Mutational analysis of a minibinder against an Arachis globin

The target was a globin domain-containing protein from Arachis, or possibly one domain of it.

Target sequence: MSTLEARAFTEEQEALVVKSWNVMKKNSAELGFKFFLKIFEIAPSAQKLFSFLKDSKVPLEQNPKLKTHAVTVFVMTCESAVQLRKAGKVTVRESNLKKMGATHFRVGVVDAHYEVTKFALLETIKEAVPEMWSPAMKEAWSEAYDQLVGAIKSEMKPSA

Starting binder sequence: SRAREMLRLLIQAWRYYELLEAASAAYDRASSPEDRRRVDRYMERVDRALDRVFDRFFRLFRAQ

Folding the sequences together gives this model.
Amino acid sequence: MSTLEARAFTEEQEALVVKSWNVMKKNSAELGFKFFLKIFEIAPSAQKLFSFLKDSKVPLEQNPKLKTHAVTVFVMTCESAVQLRKAGKVTVRESNLKKMGATHFRVGVVDAHYEVTKFALLETIKEAVPEMWSPAMKEAWSEAYDQLVGAIKSEMKPSA
Amino acid sequence: SRAREMLRLLIQAWRYYELLEAASAAYDRASSPEDRRRVDRYMERVDRALDRVFDRFFRLFRAQ
């Protein structure tokens, strides 16, 4: 019998994510920066991850290193999520996705940044392509992001 | 293959961000300016490693 996710979400979700990403990537520099600003609005302490911000006297909007990080992380996240979905059926085990939910609760600050990042990503997409935004679009990107993070965490299992 | 390599690079970036998060916590806990400067220099090294990951990713991204 077909898997619960492959039947309904793979085809429609892939189309939604691929089409919206193709539109958004033309403006990836602007969107990436907005994405980072949303993260900093929700979690100002995230700025501490960037040594080049600690002594900076320029506004965030004028920091070229921040802009480079922002557009790169945004593109890496979105493109990797799209490529993982296009690689076929869900290749990340569904049990890993459910474990991630529970582990996410336990892992502390790193997982908190994951939730903030997910929210910021979805809000960025909503603002970037409002004409395409819908509950179905939100769910498609949410699932694509969750599967991407699941694949990342699966590969990052502590072995040492 | 291309998707696998992009995923691998993103995983590298996540590992570096985990190191930056741990370093940020160490910076906050540091009891002396010397220790804070040491942590800052470490974070700068991690940032340069991230730059190399970013460069590799964009070469794959643009080569599509």

All structures and effects on binding described here were computational predictions, not measurements.

The first mutant, F61Y, altered a phenylalanine in the binder's second helix that lay against target Val75 and Glu79. It ranked better than the starting binder and became the working design. Tyr61 kept the same partners. Its hydroxyl may suit the polar surroundings of the glutamate, although no new hydrogen bond was seen.

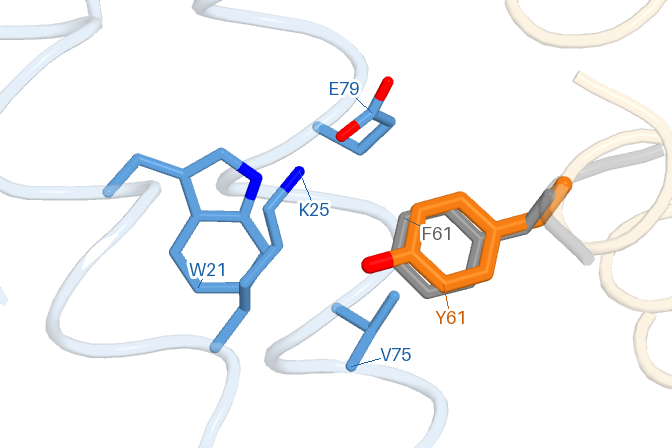
F61Y beside target Val75 and Glu79, with the old side chain in gray, the new one in orange and target residues in blue. Dashes in these pictures mark polar contacts in a single prediction; some don't hold up in repeat predictions, and the text doesn't count them.

Y17N replaced a first-helix tyrosine that contacted target Phe50 and Val73 and hydrogen-bonded to His69. The mutant was strongly disfavored by the calculation and was discarded. It could not be placed reliably on the target, probably because asparagine is too short and polar to stand in for an aromatic ring at this largely hydrophobic site.

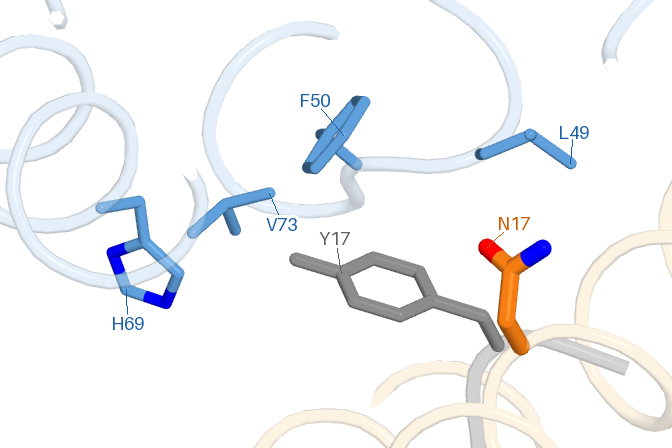
Y17N with target Phe50, His69 and Val73.

In L20H+S24A, the original Leu20 grazed target Leu49 and Ser24 rested against target Lys48. The pair was predicted to be neutral and was not kept. His20 hydrogen-bonded to the backbone of target Leu49 and reached Ser51, but Ala24 made little contact and binder Asp28 lost its salt bridge to Lys48. Gains and losses may have canceled.

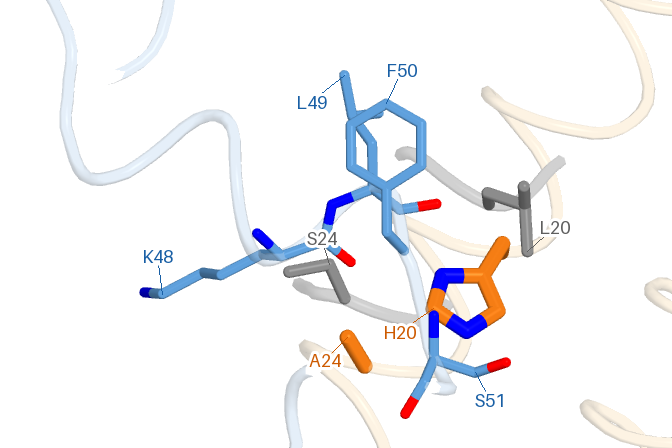
L20H+S24A with target Lys48, Leu49 and Ser51.

A3L+L7M changed two first-helix residues: Ala3, which lightly touched target Gln83, and Leu7, which in this model met target Val92. Predicted affinity was essentially unchanged, and the working design stayed as it was. Leu3 reached target Gln83 and Leu84, while Met7 lay against Leu148, suggesting that this end of the helix could accept other hydrophobic side chains without profiting from them.

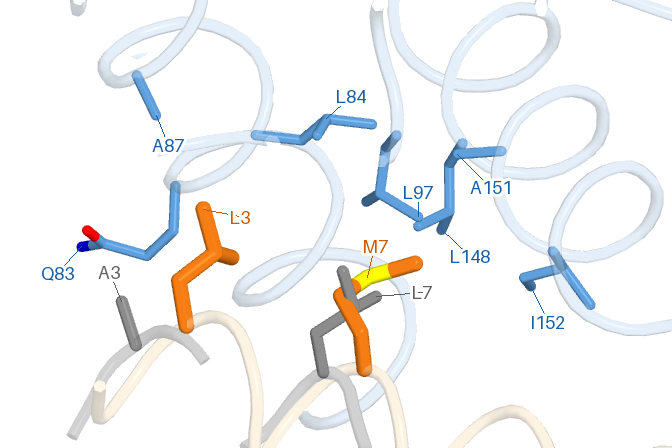
A3L+L7M with target Gln83, Leu84 and Leu148.

L9F+L10A altered Leu9, at the margin of target Met76, and Leu10, which sat among target Met76, Leu148 and Ile152. Predicted affinity rose, and both mutations were carried forward. Phe9 remained marginal and Ala10 retained contact with Ile152, while binder Arg2, Met6 and Leu7 gained contacts with target Gln83, Ser80 and Ala151, respectively. A smaller residue at position 10 may have let the helix settle more comfortably, but neither mutation was tested alone.

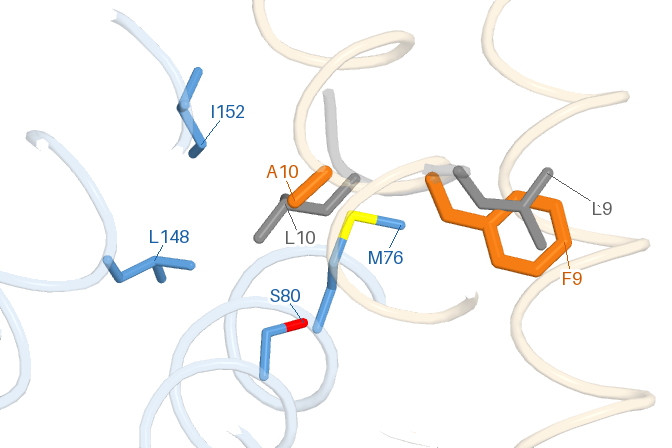
L9F+L10A with target Met76, Leu148 and Ile152.

A10F placed an aromatic ring where the binder's alanine touched target Ile152. This was predicted to be deleterious, so alanine stayed. Phe10 reached target Met76, Thr77, Leu148 and Ile152, but binder Met6 lost contact with target Ser80. Touching more of the target was not enough, perhaps because the ring crowded the neighboring part of the helix.

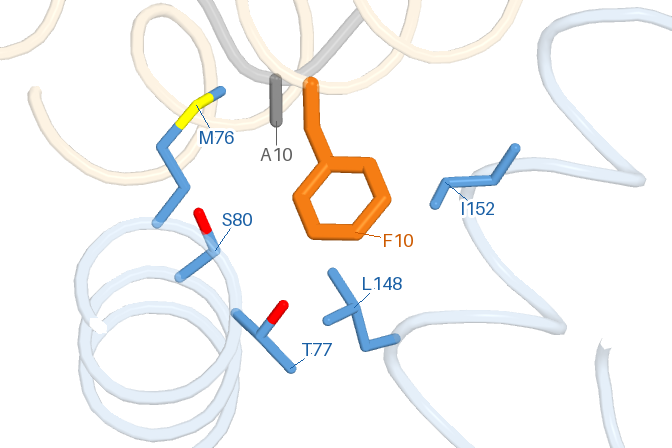
A10F with target Met76, Thr77, Leu148 and Ile152.

A10W+F54W introduced tryptophans at Ala10, next to target Ile152, and at Phe54, which spanned target His69, Thr72, Val73 and Met76 from the second helix. The mutant ranked much worse and was dropped. Trp10 made broad contact and hydrogen-bonded to target Ser80, but Trp54 lost His69, and binder Arg2 and Ala3 parted from target Gln83. Excess bulk at position 10 would agree with A10F, though Trp54 may have shared responsibility.

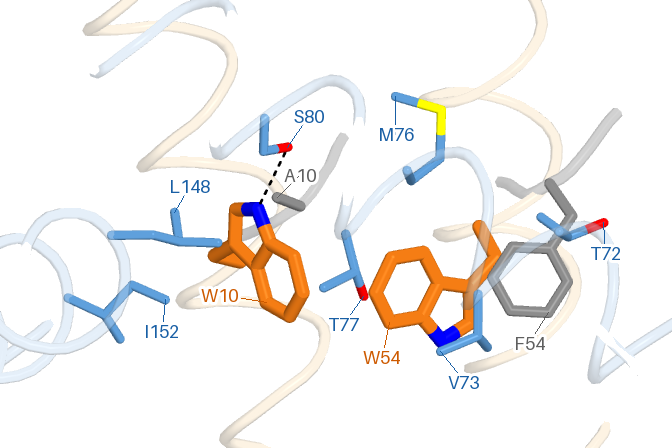
A10W+F54W with target Thr72, Val73, Met76, Ser80 and Ile152.

L20A+F57Y shortened Leu20, which contacted target Leu49, and added a hydroxyl to Phe57, which lay over target Val75 and Met76. Predicted affinity fell sharply, and neither mutation was retained. Ala20 only brushed Leu49, Tyr57 lost Val75, and the first helix exchanged several contacts for new ones at target Val90, Val92 and Leu97. The hydroxyl may have fitted poorly on a nonpolar patch, but its effect could not be separated from that of L20A.

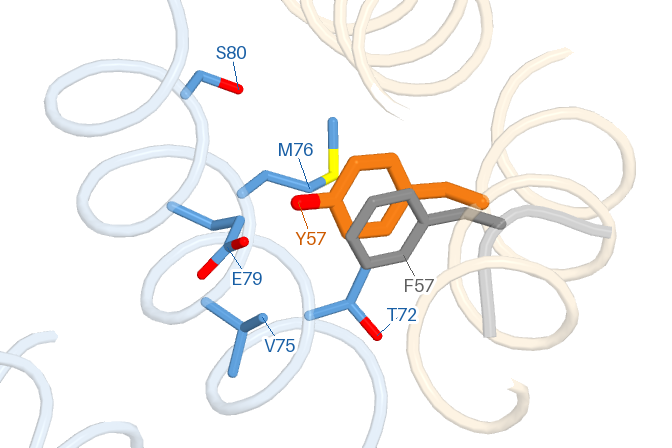
F57Y with target Val75 and Met76.

L7I substituted an isomer for the binder leucine touching target Ala151 and Ile152. The calculation disfavored it, and leucine was kept. Ile7 made only glancing contact with those residues and Leu148. Branching close to the backbone probably left it less able to reach this surface.

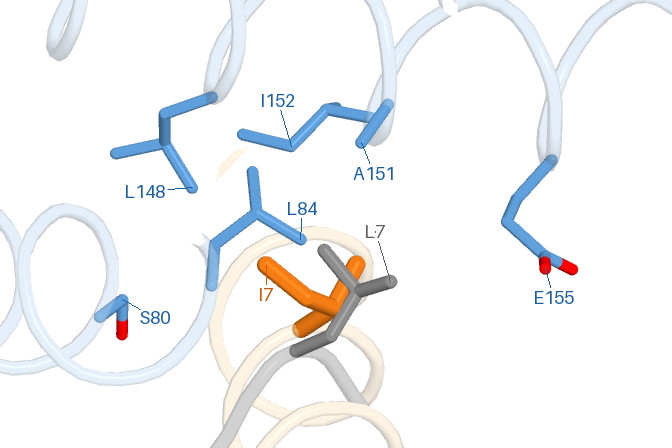
L7I with target Leu148, Ala151 and Ile152.

M43K+F58M changed two second-helix residues: Met43, against target Leu49 and Lys54, and Phe58, against target Thr72 and Val75. The combination was predicted to be beneficial and joined the working design. Lys43 kept the Leu49 contact and hydrogen-bonded to the backbone of target Lys48, while binder Asp40 now met target Lys54. Met58 retained only Thr72. Lysine, with a hydrocarbon stem and a charged tip, plausibly suited this mixed surface, although its contribution was not isolated.

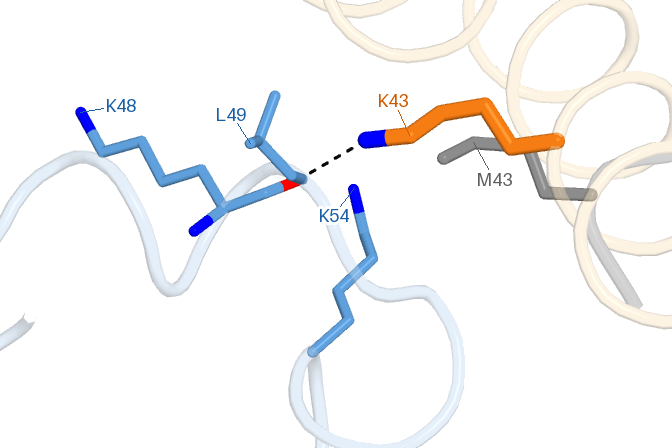
M43K with target Lys48, Leu49 and Lys54.

F57M exchanged the ring covering target Val75 and Met76 for a flexible chain. It was predicted to be harmful and was set aside. Met57 touched target Thr72 and Met76, leaving Val75 to binder Met58. A new salt bridge between binder Arg2 and target Glu79 did not make up the difference, suggesting that the shape of phenylalanine mattered here as well as its hydrophobicity.

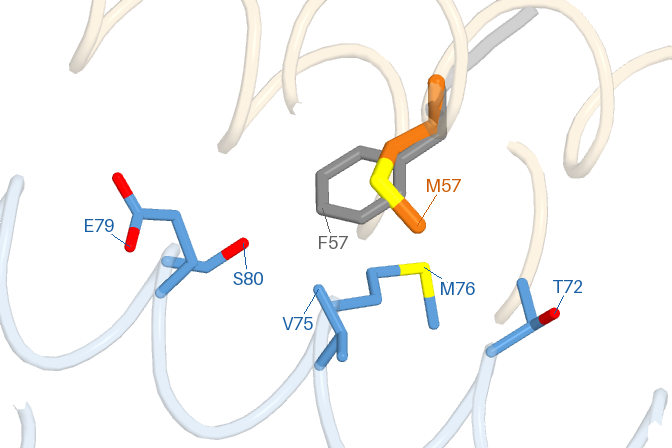
F57M with target Thr72, Val75 and Met76.

L7N+Y17F made Leu7, beside target Ala151 and Ile152, polar and removed the Tyr17 hydroxyl that bonded to target His69. This mutant ranked worse and was not adopted. The binder shifted, bringing Asn7 to target Ala87, while Phe17 kept target Phe50 and Val73 without the hydrogen bond. Losing either the leucine's hydrophobic contact or that bond could have accounted for the result.

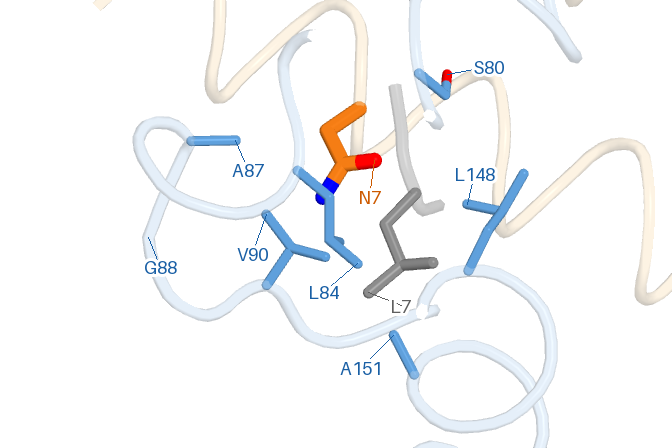
L7N with target Ala87, Leu148 and Ala151.

In E18R+F57A, Glu18 had only skimmed target Met156, whereas Phe57 had covered target Val75 and Met76. The calculation strongly disfavored the pair, and the working design was unchanged. Arg18 stayed peripheral, Ala57 kept only Met76, and binder Trp14 lost target Val149. Given F57M, removal of the ring was the likelier cause, though a cost from Arg18 was not excluded.

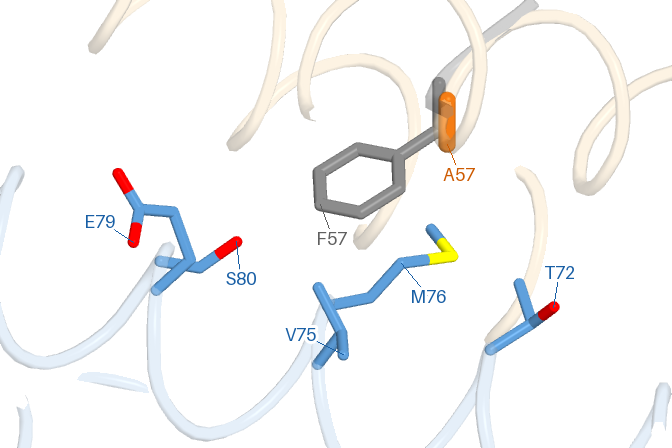
F57A with target Val75 and Met76.

R15Q+E18G replaced binder Arg15, which rested on target Met156, and Glu18, which made slight contact with the same residue. The mutant ranked about level with the working design and was not carried forward. Gln15 touched target Val92, Leu97 and Met156, and Gly18 had no consistent partner. Neither original charge appeared essential.

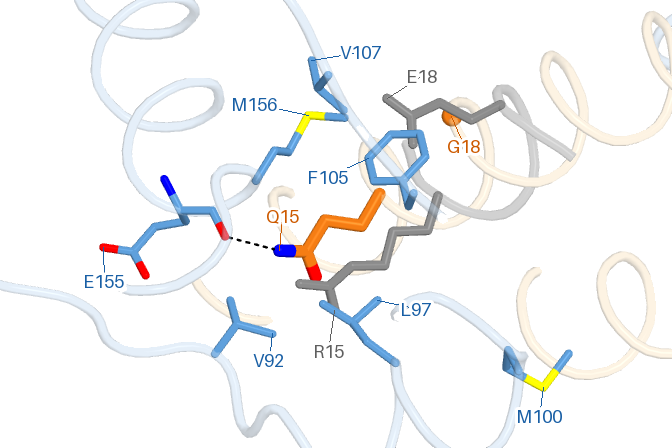
R15Q+E18G with target Val92, Leu97 and Met156.

R2K altered an arginine near the binder's N-terminus that just reached target Gln83. It was predicted to be harmless but offered no gain, so arginine remained. Lys2 made no persistent contact, consistent with a position that contributed little.

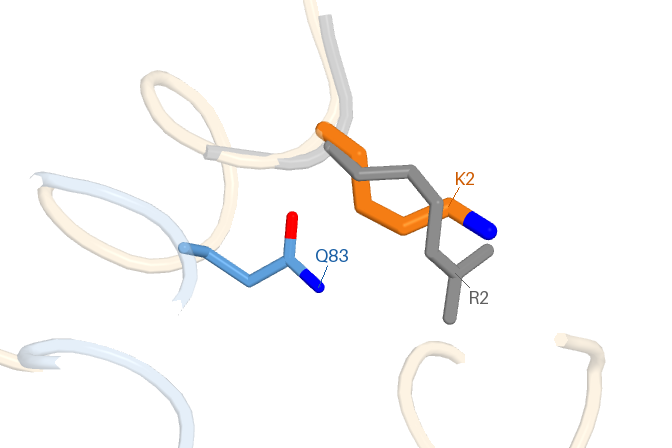
R2K with target Gln83.

D47Q+F54M replaced Asp47, which hydrogen-bonded to target Ser51, including its backbone, and Phe54, which spanned target His69, Thr72, Val73 and Met76. Predicted affinity held steady, and the pair was not kept. The binder shifted, Gln47 lay against target Phe52 without those hydrogen bonds, and Met54 retained all of its predecessor's partners except Val73. New first-helix contacts with target Leu84, Lys86 and Ala87 may have offset the losses.

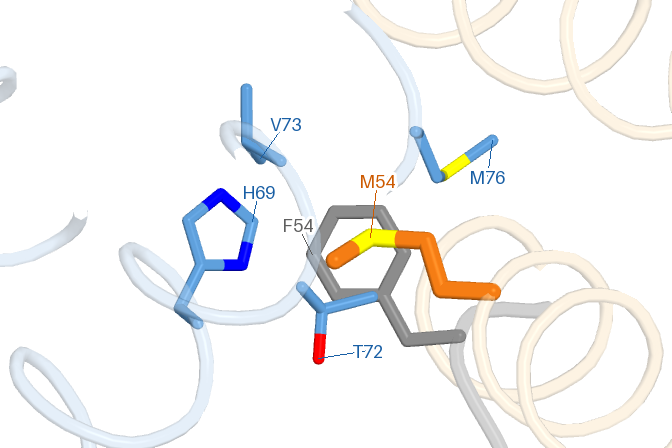
F54M with target His69, Thr72, Val73 and Met76.

L50M lengthened a second-helix side chain that fell almost short of target His69. The effect was predicted to be neutral, and leucine was retained. Met50 made firmer contact with His69, and binder Arg2 formed a salt bridge with target Glu79. The contacts did not explain why these additions brought no benefit.

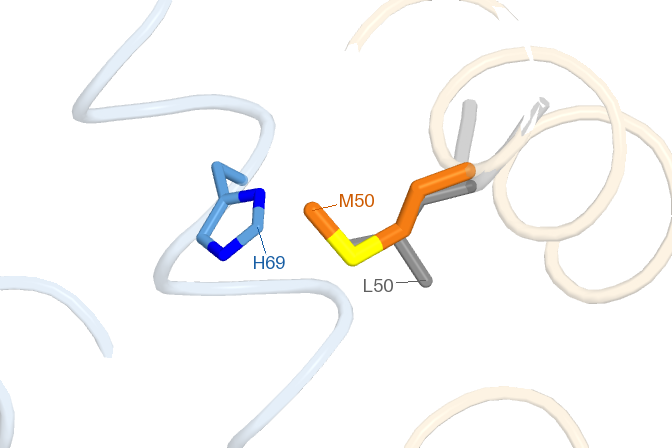
L50M with target His69.

The best design overall therefore carried L9F+L10A+M43K+F58M+F61Y. It ranked far better than the starting binder, and its interface was predicted with confidence.

Final binder sequence: SRAREMLRFAIQAWRYYELLEAASAAYDRASSPEDRRRVDRYKERVDRALDRVFDRFMRLYRAQ

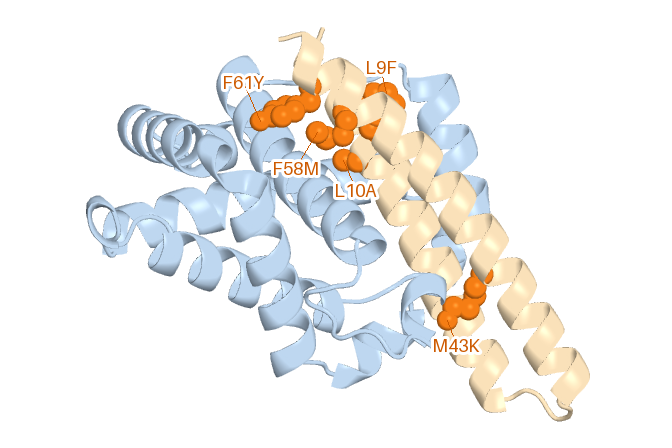
The final complex, with the target in pale blue, the binder in pale orange and side chains that differ from the start as orange spheres.

Taken together, the predictions favored a hydrophobic center with well-fitted side chains. The clearest preferences were for binder Tyr17, set against target Phe50 and Val73 and hydrogen-bonded to His69, and binder Phe57, over target Val75 and Met76. On the first helix, they favored a small residue at position 10, facing target Met76 and Ile152, and leucine at position 7, beside target Ala151 and Ile152, where methionine was tolerated in a double mutant. Binder Ile11, Trp14 and Glu21 also contributed contacts, the first two around target Ile152 and the last at His113, but were never varied. Position 54 appeared to accept phenylalanine or methionine against target His69, Thr72 and Met76.

Toward the edges, the calculation favored side chains combining nonpolar surface with a polar tip: binder Tyr61 by target Val75 and Glu79 and, together with F58M, binder Lys43 by target Lys48 and Leu49. The changes tried at binder positions 2, 3, 15, 24, 47 and 50 made little net difference. The predictions argued against large aromatic residues at position 10, isoleucine and possibly polar residues at position 7, a short polar residue at position 17, and replacing Phe57. Additional contacts alone were a poor guide to predicted affinity.